# Side-chain choices in a minibinder against a DUF3791 protein

Our target is a bacterial DUF3791 domain-containing protein.

Here is its sequence: MRSEQLEFAIFCIESVAAKLKVNAAKVYVALTEQADILNTYIISEYEVLHTQSKEYIVEDIIDVMQKKGVKL

And here is the 77-residue minibinder we start from: GFEDLSPYEQRLAMRLIEILEELMREFLEAAGEDAATDAQIEAFARKYARTWAAIVPMPPEDFARLLARHLRRRLQR

Predicted structure:
């Protein structure tokens, strides 16, 4: 469970970074320090979210970031 | 420690460490610095070991030491 959650967190960070063409460090800051999307969404919804396609997951996280006013 | 992790867990820890190295590079760049001091590395490593403590499969103090060793090799002159 811990390793699967860690892998998923890294996957989300890297996948969003690739989509937006920014480095993974900027995505990390956006998801953890500007808003706590990592813990309150990505990890908390792991059981449902990890079953979705990469495209769905990435677009959904970006949508959550926009709704929370997170800037890159 | 790190050697107690499975090969899979070791790869995940290193992927996270690489992201955190890039974050520290951005902090140094923003400060106009091209190398990290021991104090900066120790403070950074402790902060981010606590941040990830819940899901990294090793004790936080062990992860902090691993991260600090990595950053000294990469970001110190």
């Amino acid at each position: 469970m811990r390793s699967e959650q860690l892998e998923f967190a890294i996957f989300c960070i890297e996948s969003v970074a690739a989509k937006l063409k920014v480095n993974a460090a900027k995505v990390y800051v956006a998801l953890t320090e500007q808003a706590d999307i990592l813990n309150t969404y990505i990890i908390s919804e792991y059981e449902v979210l990890h079953t979705q396609s990469k495209e769905y997951i990435v677009e959904d996280i970006i949508d959550v970031m926009q709704k929370k006013g997170v800037k890159l | 420690g790190f050697e107690d992790l499975s090969p899979y867990e070791q790869r995940l820890a290193m992927r996270l460490i690489e992201i955190l190295e890039e974050l520290m590079r951005e902090f140094l760049e923003a400060a106009g610095e091209d190398a990290a001091t021991d104090a900066q590395i120790e403070a950074f490593a402790r902060k981010y070991a606590r941040t990830w403590a819940a899901i990294v499969p090793m004790p936080p103090e062990d992860f902090a030491r691993l991260l600090a060793r990595h950053l000294r090799r990469r970001l110190q002159r």

Every structure and every change in binding that follows is a computational prediction, not an experimental observation.

## The first helix and its neighbour

We begin with Leu12Tyr, which, per the predictions, appears to compromise binding relative to the starting design. Leu12 sits in the binder's first helix, resting against the target's Ser3, Leu6 and Glu7. With tyrosine there, the binder cannot be placed reliably on the target. The ring may be too bulky, but we have no trustworthy contacts to check that against. The starting design remains our parent sequence, meaning the best so far and the one the next variant is built on.

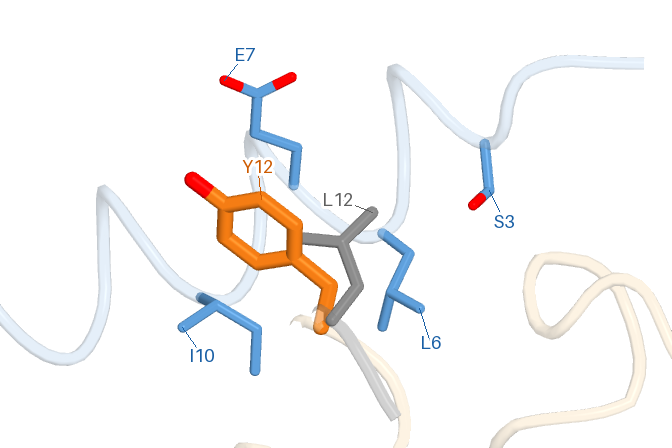
Leu12Tyr is shown with the old side chain in gray, the new one in orange, and the target's Ser3, Leu6, Glu7 and Ile10 in blue. Only one of the repeated predictions is pictured each time, with dashes for its possible hydrogen bonds; a bond that most other predictions lack is treated as absent in the text.

Two turns along the helix, predicted affinity after Ile19Val stands below that of the parent sequence. The isoleucine lies against the target's Ala24, whereas the valine variant has no dependable bound arrangement. Valine keeps the branching and gives up just one carbon, so perhaps reach matters here. We keep isoleucine.

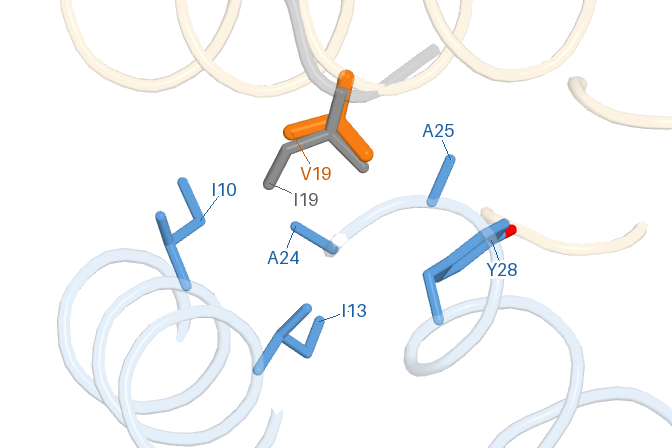
Ile19Val is shown with the target's Ile10, Ile13, Ala24, Ala25 and Tyr28.

Now cross to the second helix. Against the parent sequence, Tyr48Trp likely loses on modelled binding. The binder's tyrosine leans on the target's Tyr28 and hydrogen bonds to its Glu33. Tryptophan is larger and lacks the hydroxyl, and again the binder's placement becomes uncertain. This variant alone cannot tell us which difference matters, and tyrosine stays.

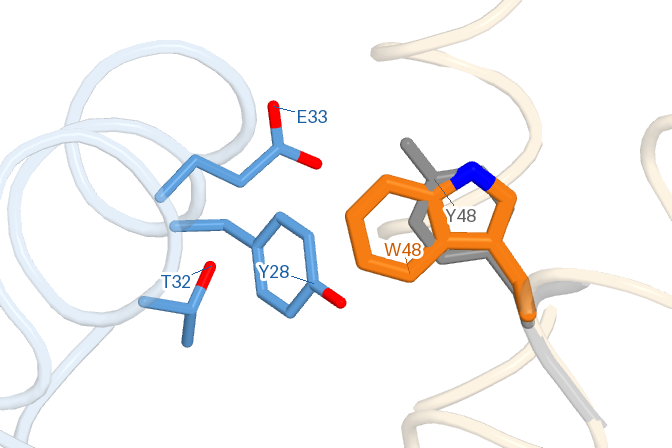
The Tyr48Trp variant is laid onto the earlier design's pose, beside the target's Tyr28, Thr32 and Glu33.

Back in the first helix, the calculations suggest that Ala13Val boosts binding. Neither alanine nor valine is in sustained touch with the target, so the contacts do not explain the gain. A larger nonpolar group might settle the binder's own fold, though that is conjecture. We carry Val13 forward in the new parent sequence.

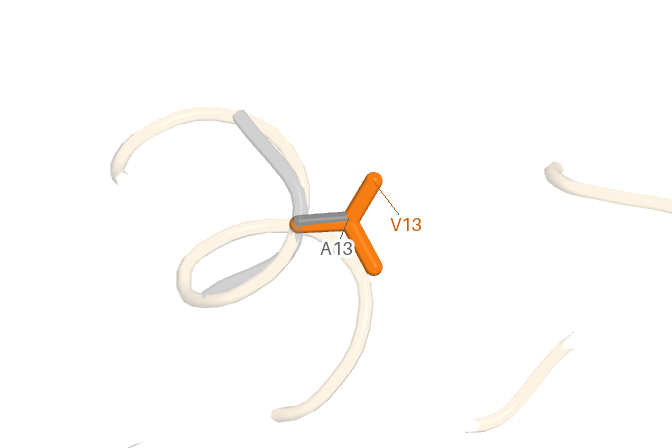
Ala13Val is shown with no target residue near enough to be drawn.

## Around the target's Ala25 and Tyr28

Computed affinity after Tyr48Glu stands about level with that of the parent sequence. Glutamate still touches the target's Tyr28 and now hydrogen bonds to it, while the binder's Leu20 also meets that ring. However, the bond to the target's Glu33 gives way to a close approach between negative charges. These effects may offset one another, or the position may simply contribute little. We leave the replacement behind.

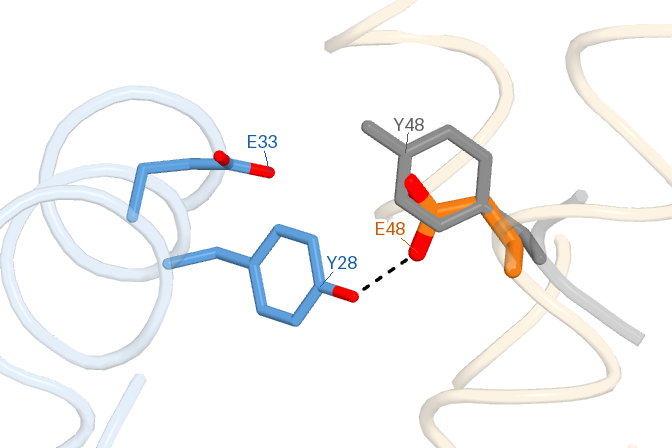
Tyr48Glu is shown beside the target's Tyr28 and Glu33.

Set against the parent sequence, Glu22Tyr likely loses on predicted binding. At this first-helix position, glutamate and tyrosine both lie against the target's Asn23 and Ala25, so the contacts offer no clear cause. A big aromatic ring may be awkward beside that small, partly polar patch. Glutamate stays.

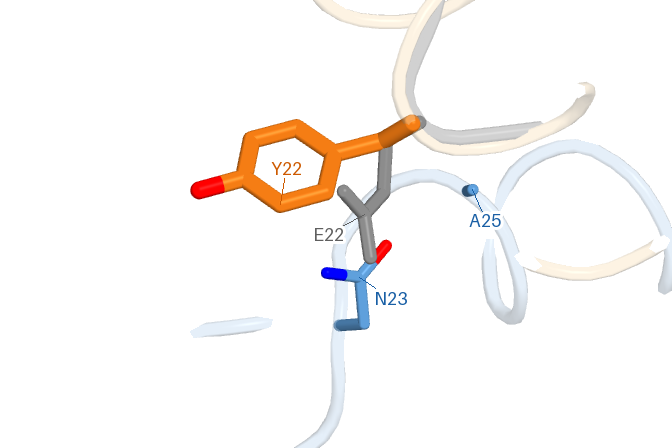
Glu22Tyr is shown next to the target's Asn23 and Ala25.

One residue along, Leu23Phe appears to weaken binding in the calculations. Leucine touches the target's Ala25 and Tyr28. Phenylalanine keeps Tyr28 and reaches Val29, but leaves Ala25, and an added contact between the binder's Leu20 and the target's Tyr28 does not rescue it. Both side chains are hydrophobic, so size or shape is the likelier problem. The parent sequence is unchanged.

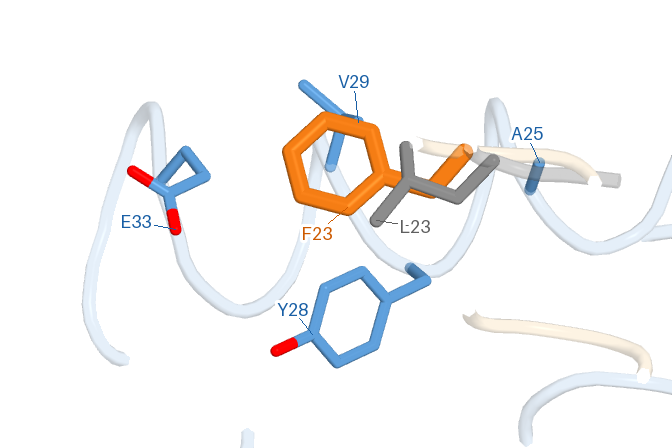
Leu23Phe is shown with the target's Ala25, Tyr28, Val29 and Glu33.

Next comes Trp52Asn, in the second helix, and predicted affinity stands far above that of the parent sequence. The tryptophan spreads across the target's Leu6, Ala9, Tyr28 and Leu38. Of those, asparagine keeps only Tyr28, which it both touches and hydrogen bonds to. But notice what happens in the binder's first helix: Leu16 now meets the target's Leu6, while Ile19 and Leu20 settle against the target's Tyr28.

A reasonable inference is that the big ring props the surfaces apart, and a small polar side chain lets its neighbours close in. A residue can look well connected and still cost the interface as a whole. Asn52 joins Val13 in the parent sequence.

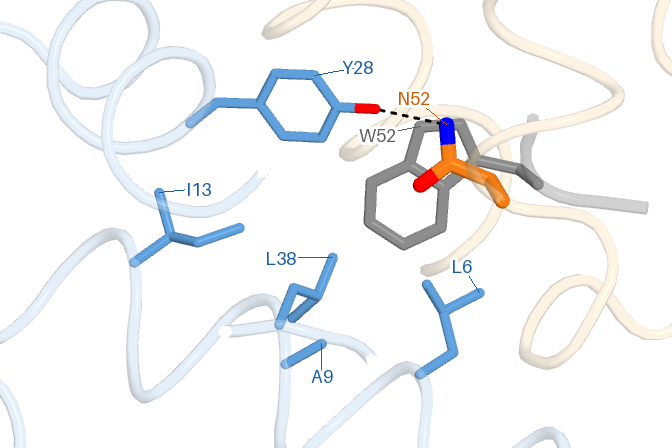
Trp52Asn is shown among the target's Leu6, Ala9, Ile13, Tyr28 and Leu38.

Against this new parent sequence, Leu23Val likely wins on computed binding. In this background, leucine touches the target's Tyr28 and Val29. Valine holds on to both and adds Ala25, and the binder's Phe27 now reaches the target's Val29 as well. Taken with the phenylalanine result, this suggests that a compact side chain fits the patch more snugly. We carry Val23 forward.

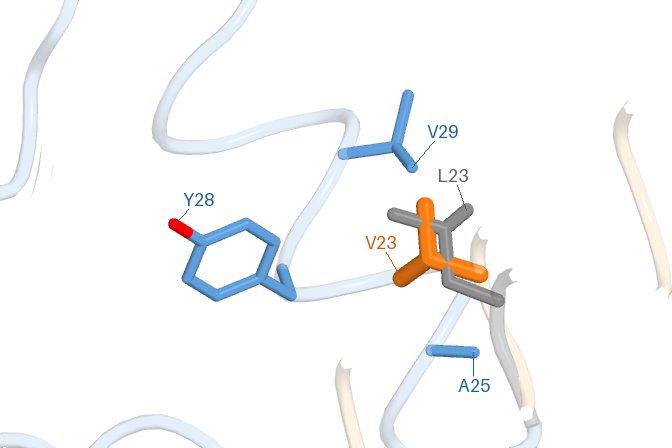
Leu23Val is shown against the target's Ala25, Tyr28 and Val29.

At the same position, Val23Asn appears, per the predictions, to compromise binding. Where valine nestles against the target's Ala25, Tyr28 and Val29, asparagine only grazes them, and the binder's Phe27 loses its hold on Val29. So being small seems insufficient. An amide gives up favorable interactions with water when it is buried, and this largely nonpolar patch probably offers little in return. We keep valine.

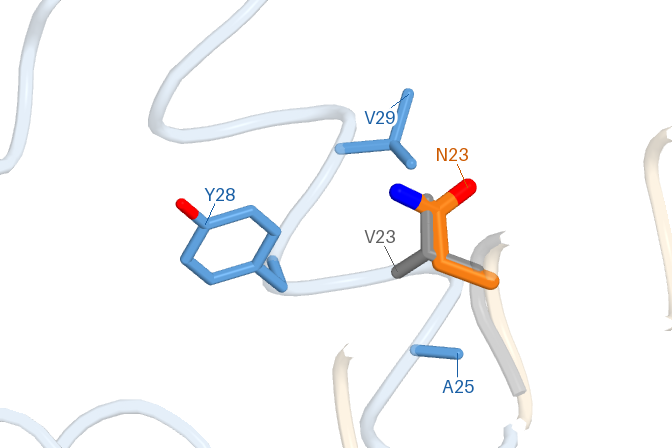
Val23Asn is shown facing the target's Ala25, Tyr28 and Val29.

Modelled affinity after Tyr48Gln is roughly level with that of the parent sequence. Glutamine stays against the target's Tyr28 and hydrogen bonds to it instead of to Glu33. That resembles what glutamate does, minus the like charges, and the outcome is similar, so the bond to Glu33 looks dispensable. A tie leaves Tyr48 in place.

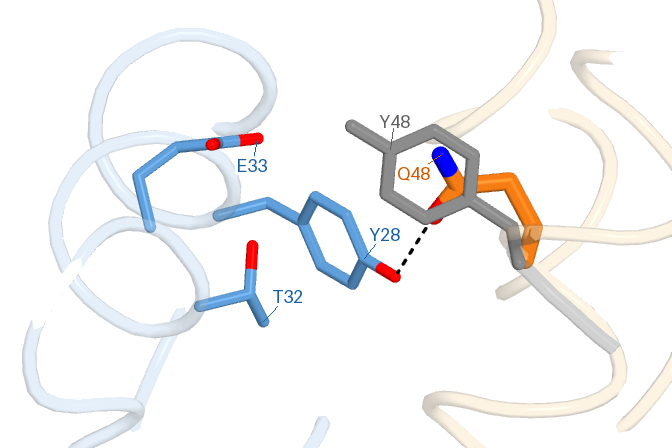
Tyr48Gln is shown near the target's Tyr28, Thr32 and Glu33.

## Polar side chains along the first helix

Against the parent sequence, Arg15Met likely ties on predicted binding. Arginine lies along the target's Ile10 and forms a salt bridge with its Glu14. Methionine preserves only the nonpolar contact, and the binder's Leu12 slips away from the target's Ile10. The salt bridge may be worth little overall, as often happens when water competes for the charges. Arginine stays.

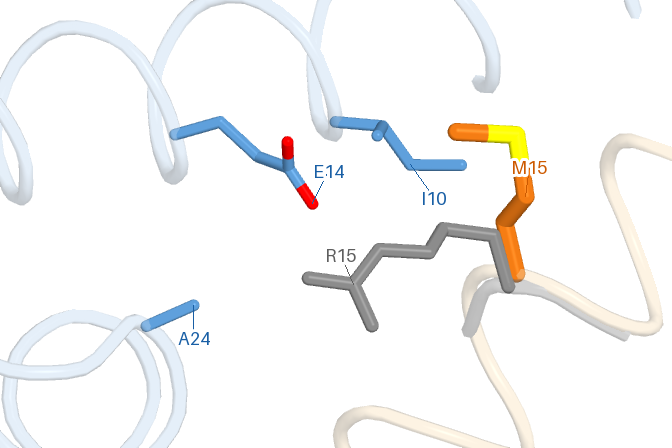
Arg15Met is shown with the target's Ile10, Glu14 and Ala24.

In the calculations, Glu22Val appears to be neutral. In the current parent sequence, the glutamate touches just the target's Ala25, and valine does the same. The charge therefore seems unnecessary, which fits the idea that tyrosine's trouble is bulk, although that comparison uses an earlier parent sequence. We retain Glu22.

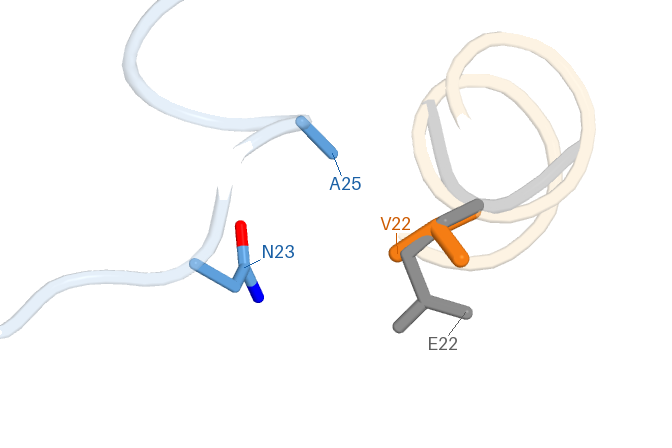
Glu22Val is shown beside the target's Asn23 and Ala25.

Expected affinity after Arg15Tyr stands about where the parent sequence's does. Tyrosine keeps the contact with the target's Ile10, lies against its Glu14, and swaps the salt bridge for a hydrogen bond. The binder's Tyr8 also picks up the target's Ser3. Arginine, methionine and tyrosine all cover Ile10, which may be why they perform alike. We do not adopt the replacement.

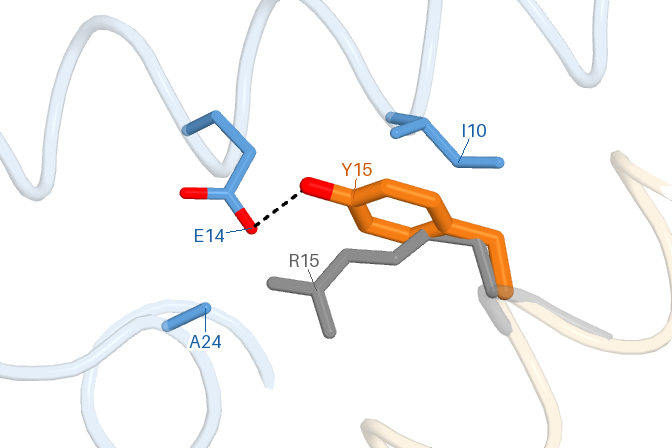
Arg15Tyr is shown alongside the target's Ile10, Glu14 and Ala24.

Near the start of the helix, Tyr8Glu likely ties with the parent sequence on modelled binding. Tyrosine rests on the target's Glu7 and hydrogen bonds to it. Glutamate gives that up and puts like charges close together, while the binder's Leu12 loses the target's Ser3. You might expect a penalty, and the contacts do not explain its absence; perhaps water screens the charges. Tyr8 remains.

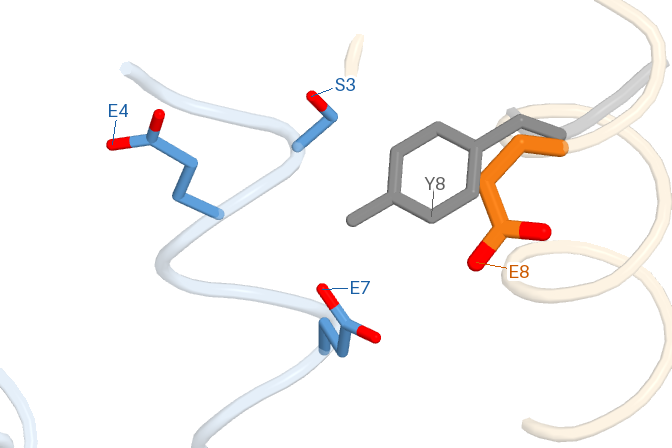
Tyr8Glu is shown with the target's Ser3, Glu4 and Glu7.

## The second helix and the loop beyond it

Per the predictions, Tyr48Val appears to make little difference to binding. The short valine only skims the target's Tyr28 and cannot make tyrosine's hydrogen bond to Glu33. The binder's Phe27 also parts from the target's Val29. Apparently neither close packing nor a hydrogen bond is essential at position 48. The parent sequence stays as it is.

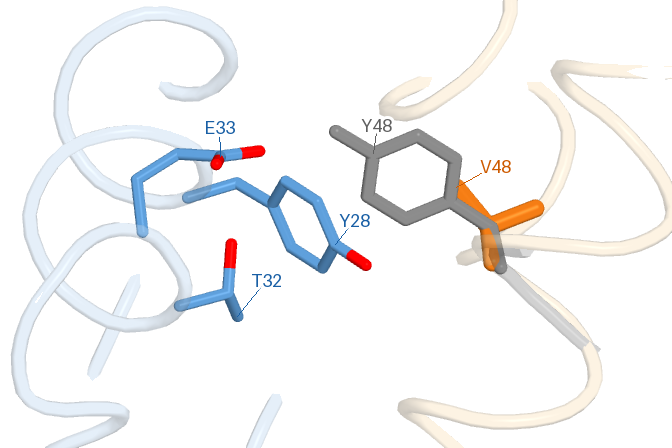
Tyr48Val is shown opposite the target's Tyr28, Thr32 and Glu33.

Moving into the loop, computed affinity after Val56Leu is on a par with that of the parent sequence. Either residue hydrogen bonds to the target's Arg2 through the backbone, which plausibly explains why the longer side chain matters so little. An added contact between the binder's Tyr8 and the target's Ser3 brings no clear benefit, and we keep valine.

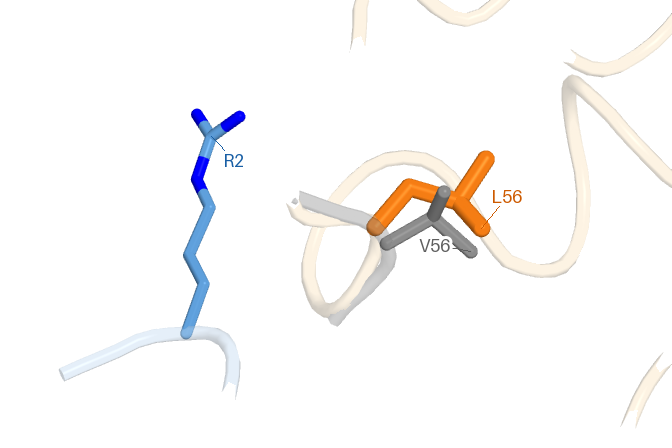
Val56Leu is shown next to the target's Arg2.

Against the parent sequence, Ala54Ser likely ties on predicted binding. This loop alanine just brushes the target's Arg2, Gln5 and Asn39, whereas serine makes a hydrogen bond to Asn39. The new bond may merely replace ones that both partners would otherwise make with water. Alanine stays.

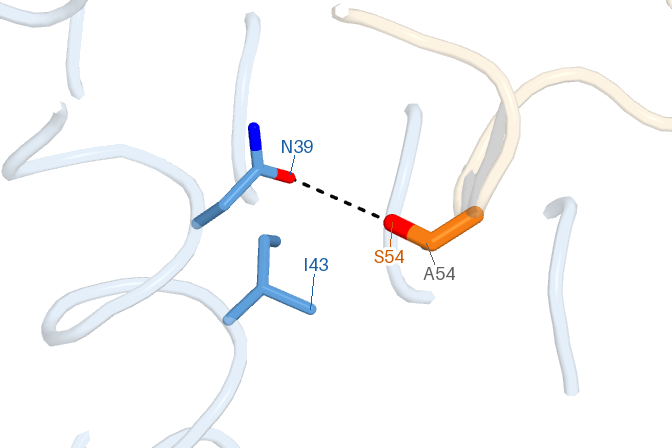
Ala54Ser is shown with the target's Asn39 and Ile43.

Back in the second helix, Tyr48Asn appears neutral in the calculations. Asparagine gives up the bond to the target's Glu33, but touches its Tyr28 and hydrogen bonds there. Since glutamate, glutamine, valine and asparagine are all tolerated, tryptophan's loss more probably reflects its size than the missing hydroxyl, at least in the starting design where it is tested. We retain tyrosine.

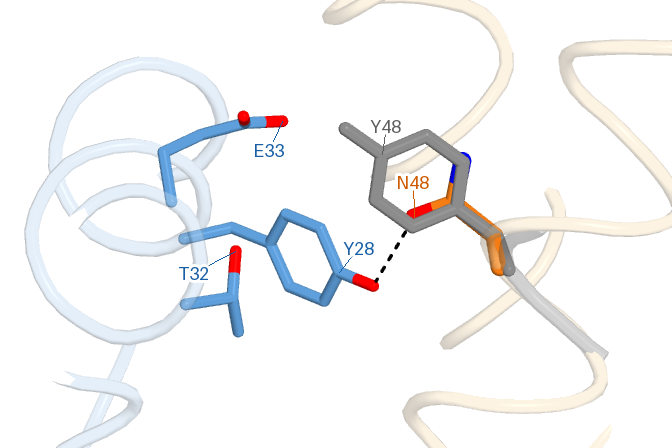
Tyr48Asn is shown beside the target's Tyr28, Thr32 and Glu33.

## The interface as a whole

The best design overall is Ala13Val/Leu23Val/Trp52Asn. It is predicted to bind far better than the starting design, and its interface is modelled with confidence.

Here is its sequence: GFEDLSPYEQRLVMRLIEILEEVMREFLEAAGEDAATDAQIEAFARKYARTNAAIVPMPPEDFARLLARHLRRRLQR

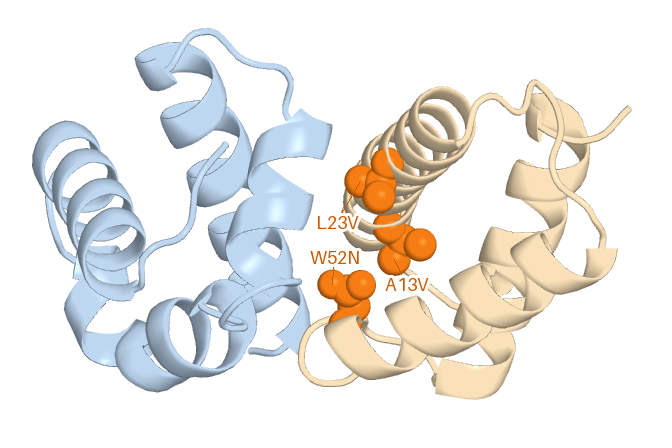
The whole final complex is shown with the target in pale blue, the binder in pale orange, and the side chains changed by Ala13Val/Leu23Val/Trp52Asn as orange spheres.

So what does this target want? The predictions favor a closely fitted hydrophobic face on the binder's first helix. Leu12 and Leu16 cover the area around the target's Leu6, while Ile19, Leu20, Val23 and Phe27 together cover its Ala24, Ala25, Tyr28 and Val29. Among the residues compared, they prefer leucine at binder position 12, isoleucine at 19 and a compact, nonpolar valine at 23. At 52 they strongly prefer asparagine, hydrogen bonded to the target's Tyr28, over tryptophan. Valine at 13 also helps, without any steady contact of its own.

Around that core there is more freedom. Binder positions 8, 15, 22, 48, 54 and 56 each accept at least one replacement with little predicted change, though we have not seen those replacements combined. Every residue tried at 15 reaches the target's Ile10, and position 56 engages the target through its backbone.

What the predictions disfavor is an aromatic ring at binder positions 12, 22 or 23, tryptophan at 48 or 52, shortening Ile19 to valine, and a polar amide at 23. On the whole, they favor side chains that let the hydrophobic surfaces meet, and give little reward for an extra polar contact at the rim.